# Reading a nanobody interface, mutation by mutation

The target is a bacterial YutG/PgpA domain-containing protein.

Target sequence: MAKEGINLKDLINTALEMYIPHPKLGTKEEMARKLREEFKKTFQDVNVCALVIAGLYLEEAGKKGLIPGLSREEYRKDPVHLIADELLGIQIAQYIAGSRALFEFERFDKKKPGILKGLPPVMDDVIGGLIAGVLVKVCS

Starting nanobody, numbered sequentially rather than by an antibody scheme: QLQLVESGGGLVQAGGSLRLSCTASGSTLLMGWFRQGPGKEREFVAYIWVPVDITYYADSVKGRFTISRDNAKNTLYLQMNSLKSEDTAVYYCAAFTLTPYHSHVWGKGTRVTVSS

The two are predicted to dock like this:
Amino acid sequence: MAKEGINLKDLINTALEMYIPHPKLGTKEEMARKLREEFKKTFQDVNVCALVIAGLYLEEAGKKGLIPGLSREEYRKDPVHLIADELLGIQIAQYIAGSRALFEFERFDKKKPGILKGLPPVMDDVIGGLIAGVLVKVCS
Amino acid sequence: QLQLVESGGGLVQAGGSLRLSCTASGSTLLMGWFRQGPGKEREFVAYIWVPVDITYYADSVKGRFTISRDNAKNTLYLQMNSLKSEDTAVYYCAAFTLTPYHSHVWGKGTRVTVSS
Repeated sequence: MAKEGINLKDLINTALEMYIPHPKLGTKEEMARKLREEFKKTFQDVNVCALVIAGLYLEEAGKKGLIPGLSREEYRKDPVHLIADELLGIQIAQYIAGSRALFEFERFDKKKPGILKGLPPVMDDVIGGLIAGVLVKVCS
Repeated sequence: QLQLVESGGGLVQAGGSLRLSCTASGSTLLMGWFRQGPGKEREFVAYIWVPVDITYYADSVKGRFTISRDNAKNTLYLQMNSLKSEDTAVYYCAAFTLTPYHSHVWGKGTRVTVSS
């Protein structure tokens, strides 16, 4: 089923699982169009690109056992004492949409909607923060 | 195990065009092309953010090269136009994936030679 790369539809549908329709914010179809445009703008921001890349490299280091104090085997079990992934997700969300995005990030982290359930430990928080931030920004 | 398979390299005259392909297995977030010329370090050529098709290019190839992707085939392309002798290199496909076991994968490379 995951034979294709992650596409824009996956990001939008994950965000829409957390969207509560409101007359002033529009239907899910109207929100999907706004999300599509905002995701494209977000990936043009060098700071977002840098933070996502930082998460990708942290994920790789964790998988290879290169994080001092954390073995490969410990990393594979999603260690509870590693919070660097949450810190990255929080900062991405806050950078995109300010302090209101922190509450939405917490919702995404607890519910793990859409594609987040299938992502590895660092990237589920990084992508979750990205999606939460974009959703808050479009709804503001 | 994620694998990247490049194709499309070859010999081409300066001013000509060539299209490279790279087929990936598995979920990808960021894909790109790098190259290594004779006696040089490997250098960035182009990136594409898979979900949004946002592209970035090295200054040396802007306006001449185009990175693109076919989502249905999970295949990355590099269209190279107006080729110059300094584009001679081994071109590598690279991907960041979201699989549990591998995050960053390189292909074996495909050689492009631009004759004057």

The structures, and the effects of each sequence change, come from computed predictions rather than measurements.

## Binder position 104 and target Tyr57

The first candidate, H104K, ranks about level with the starting design, which remains the parent. Binder His104 only grazes target Tyr57 and Glu60, while the longer lysine forms a hydrogen bond to Tyr57. A new hydrogen bond need not be an advantage, since its partners must give up bonds to water to make it.

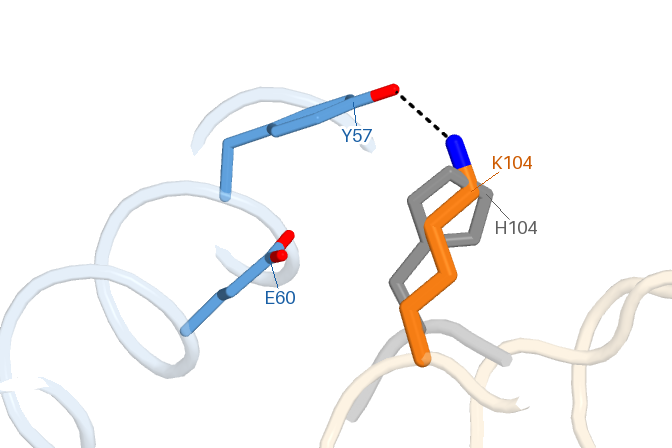
H104K beside target Tyr57 and Glu60, with the old side chain in gray, the new one in orange and target residues in blue. Dashes in these pictures mark polar contacts in a single prediction; some don't hold up in repeat predictions, and the text doesn't count them.

## The binder loops along the target helices

L29Y/I54L/Y101E ranks far lower than the parent. In the parent, binder Leu29 rests on target Leu56, binder Ile54 on target Phe43 and Gln44, and binder Tyr101 brushes target Lys63 and Arg76. The candidate cannot be placed reliably on the target, so its contacts are unknown. A tyrosine hydroxyl may suit the nonpolar surroundings of position 29 poorly, but any of the mutations could be responsible.

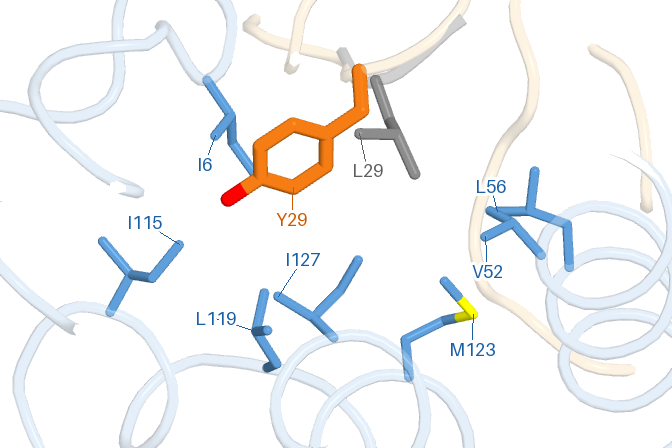
L29Y laid onto the parent's pose, near target Val52, Leu56, Met123 and Ile127.

L98V/T99E/S103K is predicted to be severely damaging. The parent's Leu98 sits among target Ile6, Leu119 and Met123. Its Thr99 backbone and Ser103 both hydrogen-bond to target Lys63, and the serine also lies against target Glu60. No dependable complex emerges for the candidate. Valine may fall short of the hydrophobic patch, or the new lysine may be repelled by Lys63.

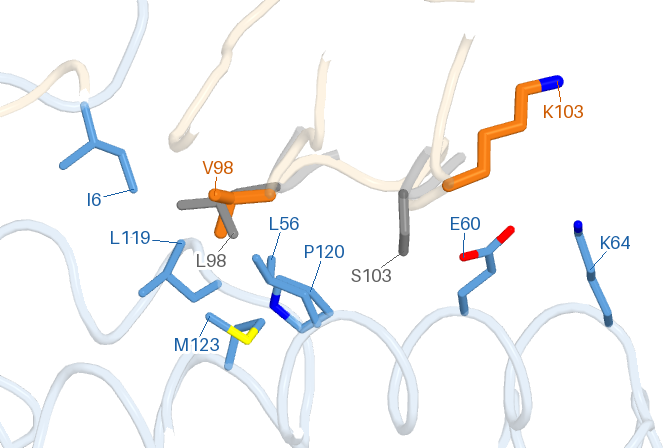
L98V and S103K, with target Ile6, Glu60, Leu119 and Met123.

I54V/Y101D ranks higher and becomes the parent. Binder Val54 keeps isoleucine's contacts with target Phe43 and Gln44, so the smaller side chain seems sufficient. Binder Asp101, like the tyrosine before it, only skims target Lys63, and it no longer reaches target Arg76. A negative charge could suit these basic neighbours, but the contacts do not explain the gain or show which mutation supplies it.

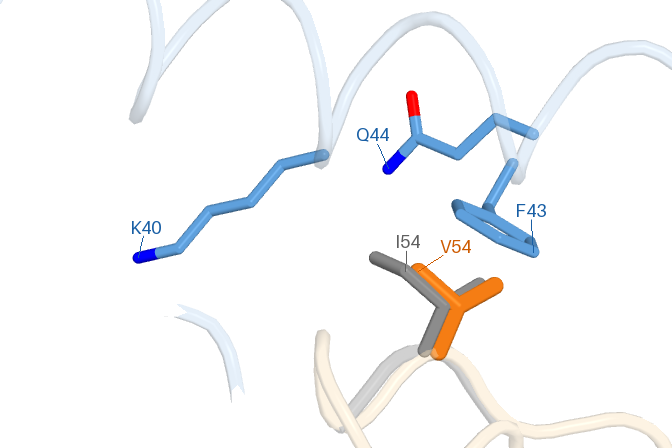
I54V beside target Lys40, Phe43 and Gln44.

With P51Q/Y56N, the ranking is far worse. In the starting design, binder Pro51 nestles against target Ile6, Asn7 and Leu11 and shares a backbone hydrogen bond with target Leu8. Binder Tyr56 bonds to the backbone of target Phe43 and leans on target Cys49. The candidate has no trustworthy placement, perhaps because glutamine lacks proline's rigidity or asparagine lacks tyrosine's reach.

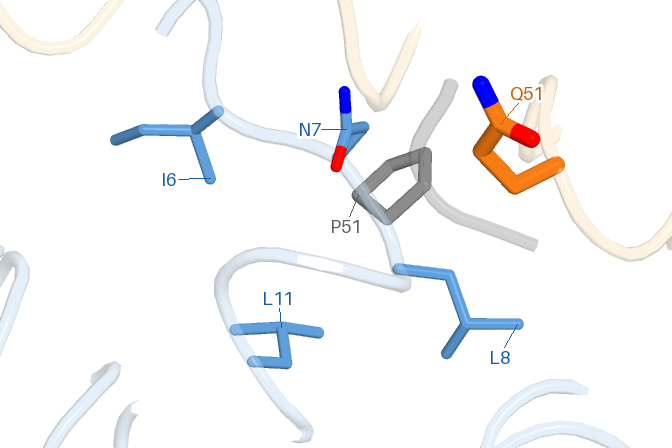
P51Q beside target Ile6, Asn7, Leu8 and Leu11.

## The hydrophobic face around target Phe43 and Leu56

F96L/T99L ranks far below the parent. Binder Phe96 lays its ring against target Leu56 and Tyr57, while binder Thr99 bonds to target Lys63 through its backbone. How the candidate sits is unresolved. Leucine at 96 offers less flat surface, and leucine at 99 could reshape the loop, but this pair cannot separate those effects.

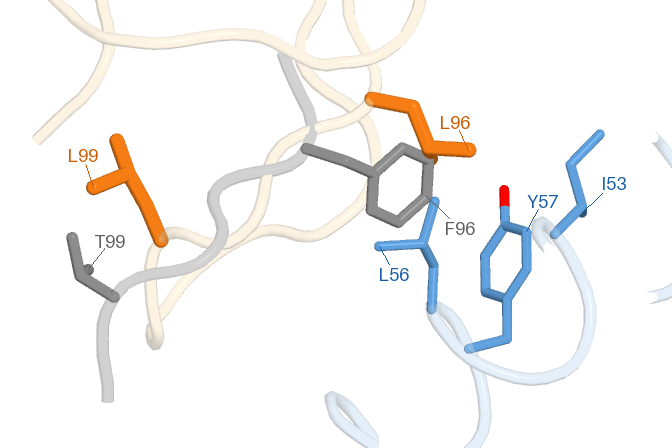
F96L and T99L, with target Ile53, Leu56 and Tyr57.

V50M/V52I is predicted to be highly damaging. Binder Val50 has only a glancing contact with target Ile6, whereas binder Val52 fits against target Phe39, Lys40 and Phe43. Both replacements are larger and still hydrophobic, yet no reliable arrangement is found. Crowding is one possible cause, since even an added methyl group can upset a close fit.

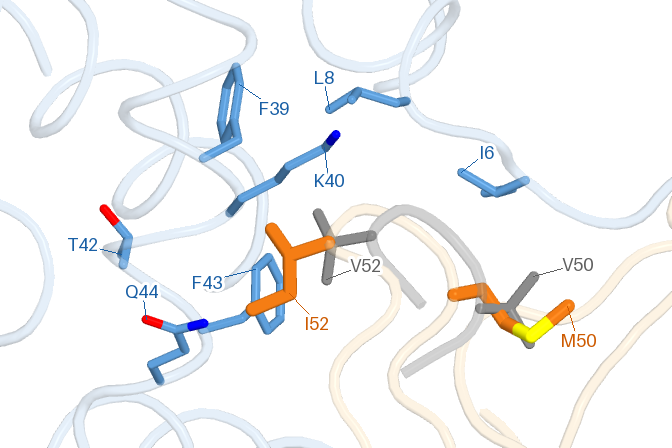
V50M and V52I laid onto the parent's pose, near target Ile6, Phe39, Lys40 and Phe43.

The single mutation W49F ranks far worse. Binder Trp49 spans a nonpolar surface formed by target Phe43, Cys49, Val52 and Ile53, and with phenylalanine the nanobody's position becomes uncertain. Aromatic character alone appears insufficient here. The site probably needs the breadth of tryptophan's fused rings.

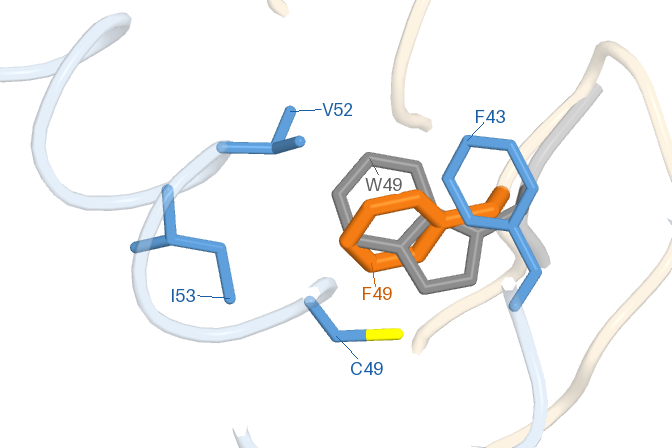
W49F among target Phe43, Cys49, Val52 and Ile53.

L29F/H102A/S103E ranks far higher, and all three mutations pass into the new parent. Where binder Leu29 meets only target Leu56, Phe29 also reaches target Phe43, Val52 and Ile127. Binder Ala102 keeps histidine's backbone hydrogen bond to target Lys63, while binder Glu103 gives up serine's contacts with target Glu60 and Lys63 and makes no lasting ones of its own.

Elsewhere, binder His104 gains a hydrogen bond to target Tyr57, binder Thr28 loses its backbone bond to target Ile6, and binder Pro51 leaves target Leu11. Fuller hydrophobic packing by Phe29 is an attractive explanation for the gain, although this candidate does not isolate it.

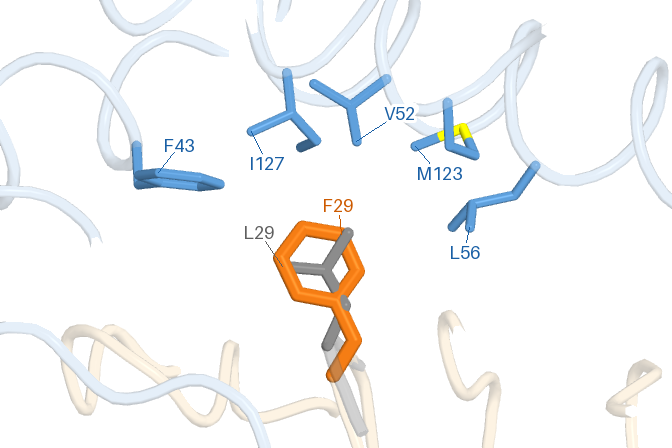
L29F among target Phe43, Val52, Leu56, Met123 and Ile127.

## Binder position 102 and the helix at target Glu60

A102H is predicted to be advantageous and is carried forward into the parent. Alanine's contact is the backbone bond to target Lys63. The restored histidine keeps that bond, lies against target Leu56, Glu59 and Glu60, and hydrogen-bonds to the Leu56 backbone. A ring that can both pack and bond plausibly suits this boundary between nonpolar and charged surface.

Binder Trp49 now also reaches target Leu56, and binder Leu98 reaches target Ile127. A backbone bond to target Lys63 shifts from binder Pro100 to Asp101, and binder His104 loses its bond to target Tyr57. The reversal implies that the preceding gain comes from L29F, S103E or both, in spite of H102A.

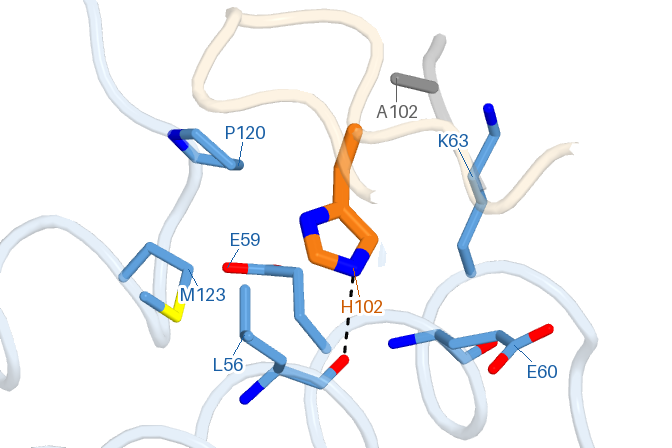
A102H beside target Leu56, Glu59, Glu60 and Lys63.

## The central face and its rim

Y47F/W49L/H104Y ranks far lower than this parent. Binder Tyr47 has no persistent target contact, Trp49 covers the hydrophobic face, and His104 rests on target Tyr57 and Glu60, hydrogen-bonding to the latter. The candidate yields no credible complex. After W49F, suspicion falls on losing the tryptophan, though the other mutations may contribute.

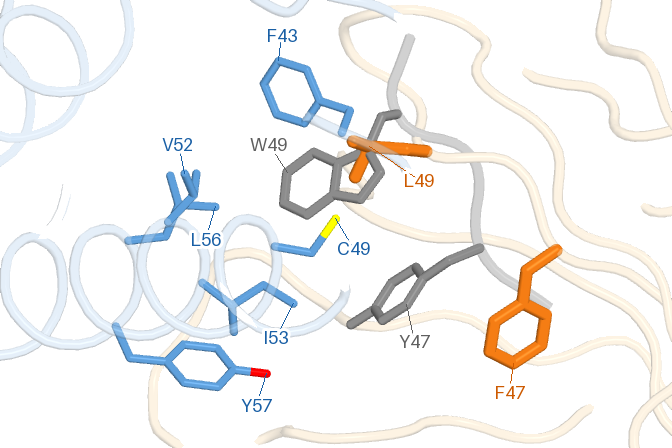
W49L and Y47F, with target Phe43, Cys49, Val52, Ile53 and Leu56.

For F29M/P100A, the prediction is heavy damage. Binder Phe29 bridges target Phe43, Val52 and Leu56 in the parent, but Met29 retains only Leu56. Binder position 100 trades faint contact with target Gly118 and Pro120 for faint contact with target Lys63. Binder Val52 also loses target Lys40, and binder Leu98 loses target Leu119 and Ile127. Flexible methionine may fill the space less well than a ring, and removing proline may loosen the loop that carries Leu98.

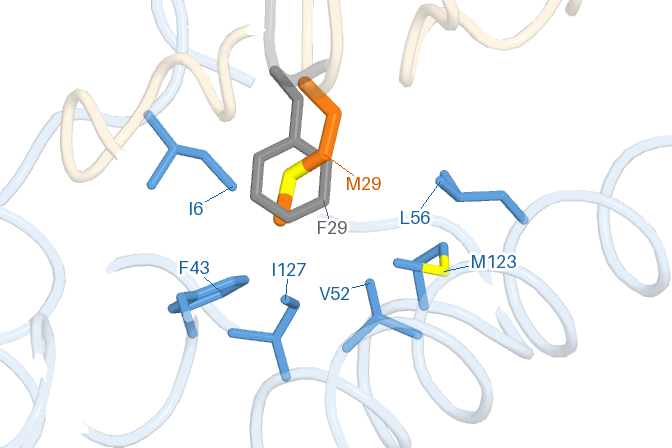
F29M among target Phe43, Val52, Leu56 and Ile127.

P100F ranks lower. Binder Pro100 hardly meets target Gly118 and Pro120, whereas phenylalanine settles against both and against target Leu119. Meanwhile, binder His104 loses its hydrogen bond to target Glu60. Proline's value may lie in shaping the loop, which added local packing does not make up for.

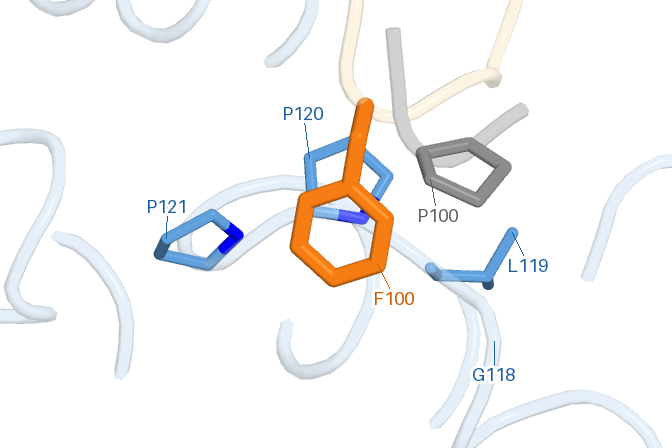
P100F beside target Gly118, Leu119, Pro120 and Pro121.

S27L/H102N ranks far worse than the parent. Binder Leu27 keeps serine's contact with target Gly5 and adds target Ile6, and binder Thr28, Val50 and Asn74 gain contacts along the same N-terminal stretch. Binder Asn102, however, only grazes target Leu56, Glu59 and Lys63, without histidine's packing or hydrogen bonds. Binder His104 also loses its hold on target Tyr57 and Glu60. The helix contacts seem to matter more than those gained near the terminus, a reading consistent with A102H.

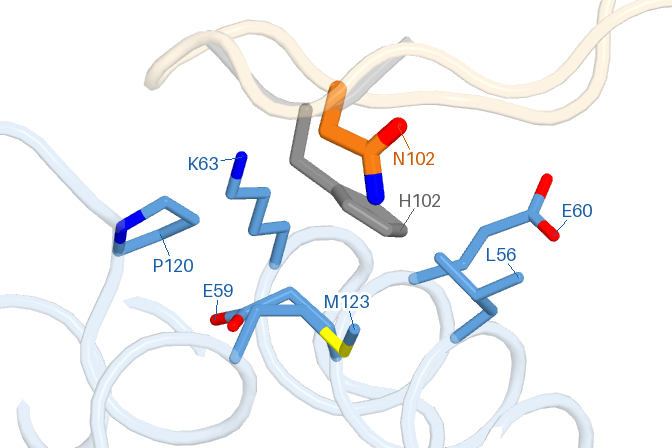
H102N beside target Leu56, Glu59, Glu60 and Lys63.

## The surfaces facing binder Trp49, Phe96 and Leu98

W49N/L98G/P100A is predicted to be strongly damaging. It replaces binder Trp49 with a small polar residue and removes the Leu98 side chain from target Ile6, Leu119, Met123 and Ile127. No convincing placement remains. Lost hydrophobic surface is a likely cause, and adding glycine while removing the lightly contacting Pro100 may also make the loop more flexible.

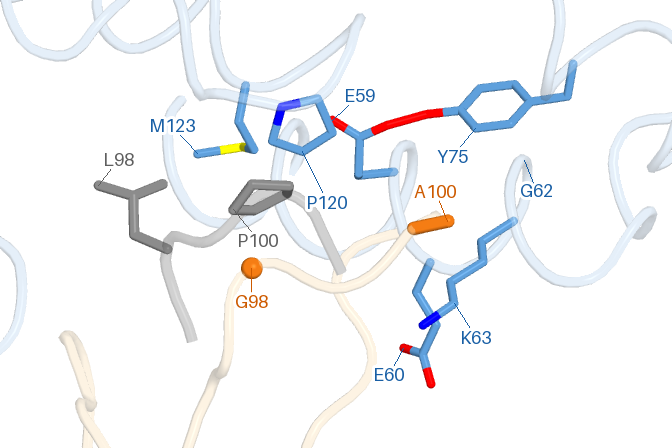
L98G and P100A laid onto the parent's pose, near target Lys63, Pro120 and Met123.

S27D/L98R ranks far lower. The parent's Ser27 lies against target Gly5 and its Leu98 occupies the nonpolar patch around target Met123, but the candidate's contacts cannot be read reliably. Burying arginine's charge in that patch would probably be costly. Aspartate near target Glu4 could be unfavorable as well.

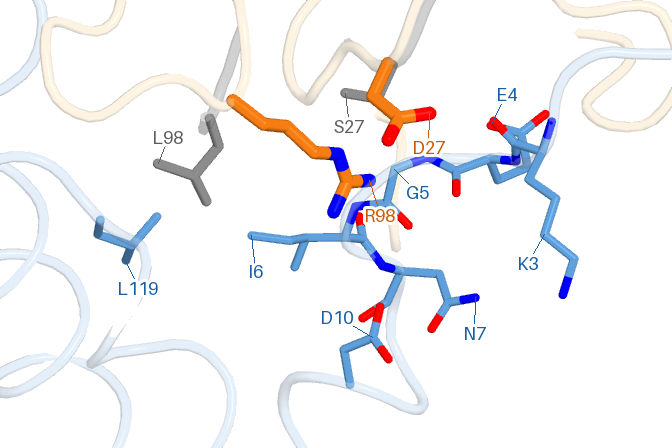
L98R and S27D laid onto the parent's pose, near target Glu4, Gly5, Ile6 and Leu119.

On its own, W49L ranks far worse. Binder Trp49 covers target Phe43, Cys49, Val52, Ile53 and Leu56, and leucine leaves the nanobody without a well-defined position. This mutation is therefore enough to account for a large drop like that of Y47F/W49L/H104Y. Together with W49F, it suggests that size and shape matter here beyond hydrophobicity.

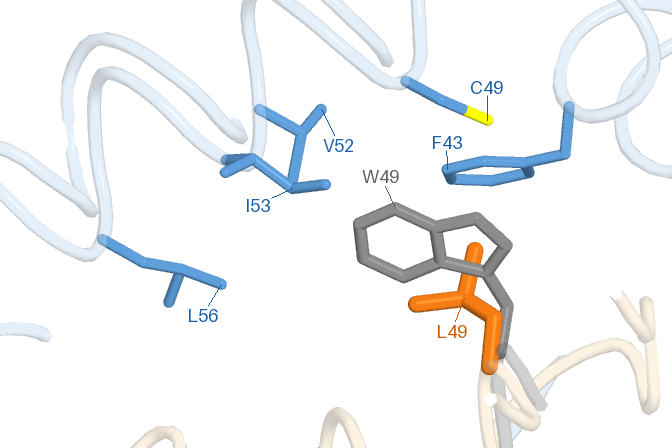
W49L among target Phe43, Cys49, Val52, Ile53 and Leu56.

F96L alone is predicted to be very damaging. Binder Leu96 keeps phenylalanine's contact with target Leu56 but loses target Tyr57. Binder His102 and His104 both lose contact with target Glu60, although binder Pro100 regains a backbone bond to target Lys63. The ring seems both to cover Tyr57 and to support the histidines' placement along the helix.

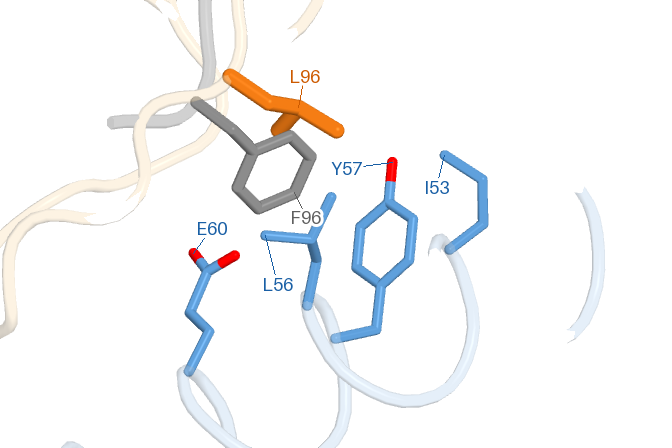
F96L beside target Ile53, Leu56, Tyr57 and Glu60.

## The whole interface

The best design overall is the parent produced by A102H. It differs from the start by L29F/I54V/Y101D/S103E, ranks far higher, and has a confidently predicted interface.

Final sequence: QLQLVESGGGLVQAGGSLRLSCTASGSTFLMGWFRQGPGKEREFVAYIWVPVDVTYYADSVKGRFTISRDNAKNTLYLQMNSLKSEDTAVYYCAAFTLTPDHEHVWGKGTRVTVSS

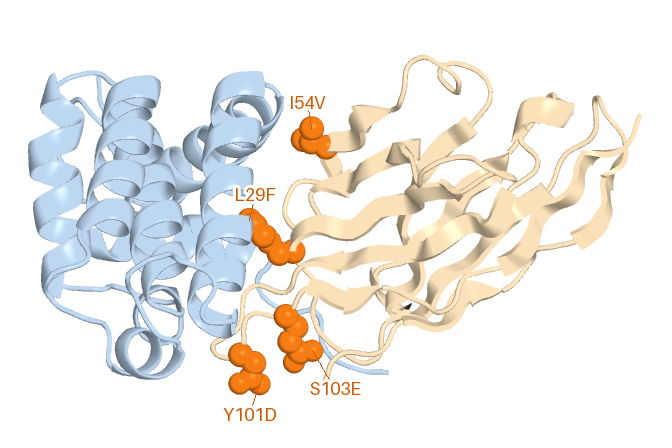
The final complex, with the target in pale blue, the binder in pale orange and the side chains of L29F/I54V/Y101D/S103E as orange spheres.

The predictions favor broad aromatic side chains over the target's hydrophobic face, around Phe43, Val52, Ile53, Leu56 and Tyr57. Single mutations give the clearest support to binder Trp49 and Phe96. Phenylalanine also appears favored at binder position 29, as does leucine at 98 against the patch around target Met123, though that evidence comes from combined mutations.

At the rim, the predictions favor binder His102 for packing and hydrogen bonding along the helix, and proline over phenylalanine at 100. The top design keeps binder Pro51 and Tyr56 and has compact valines at 52 and 54. It accommodates acidic residues at 101 and 103, whose separate contributions are unknown.

The changes to avoid, according to the predictions, are smaller side chains in place of the central aromatics or His102, and probably a shortened or charged residue at 98. Extra contacts at the edge are not favored when they come at the expense of those along the target's helices.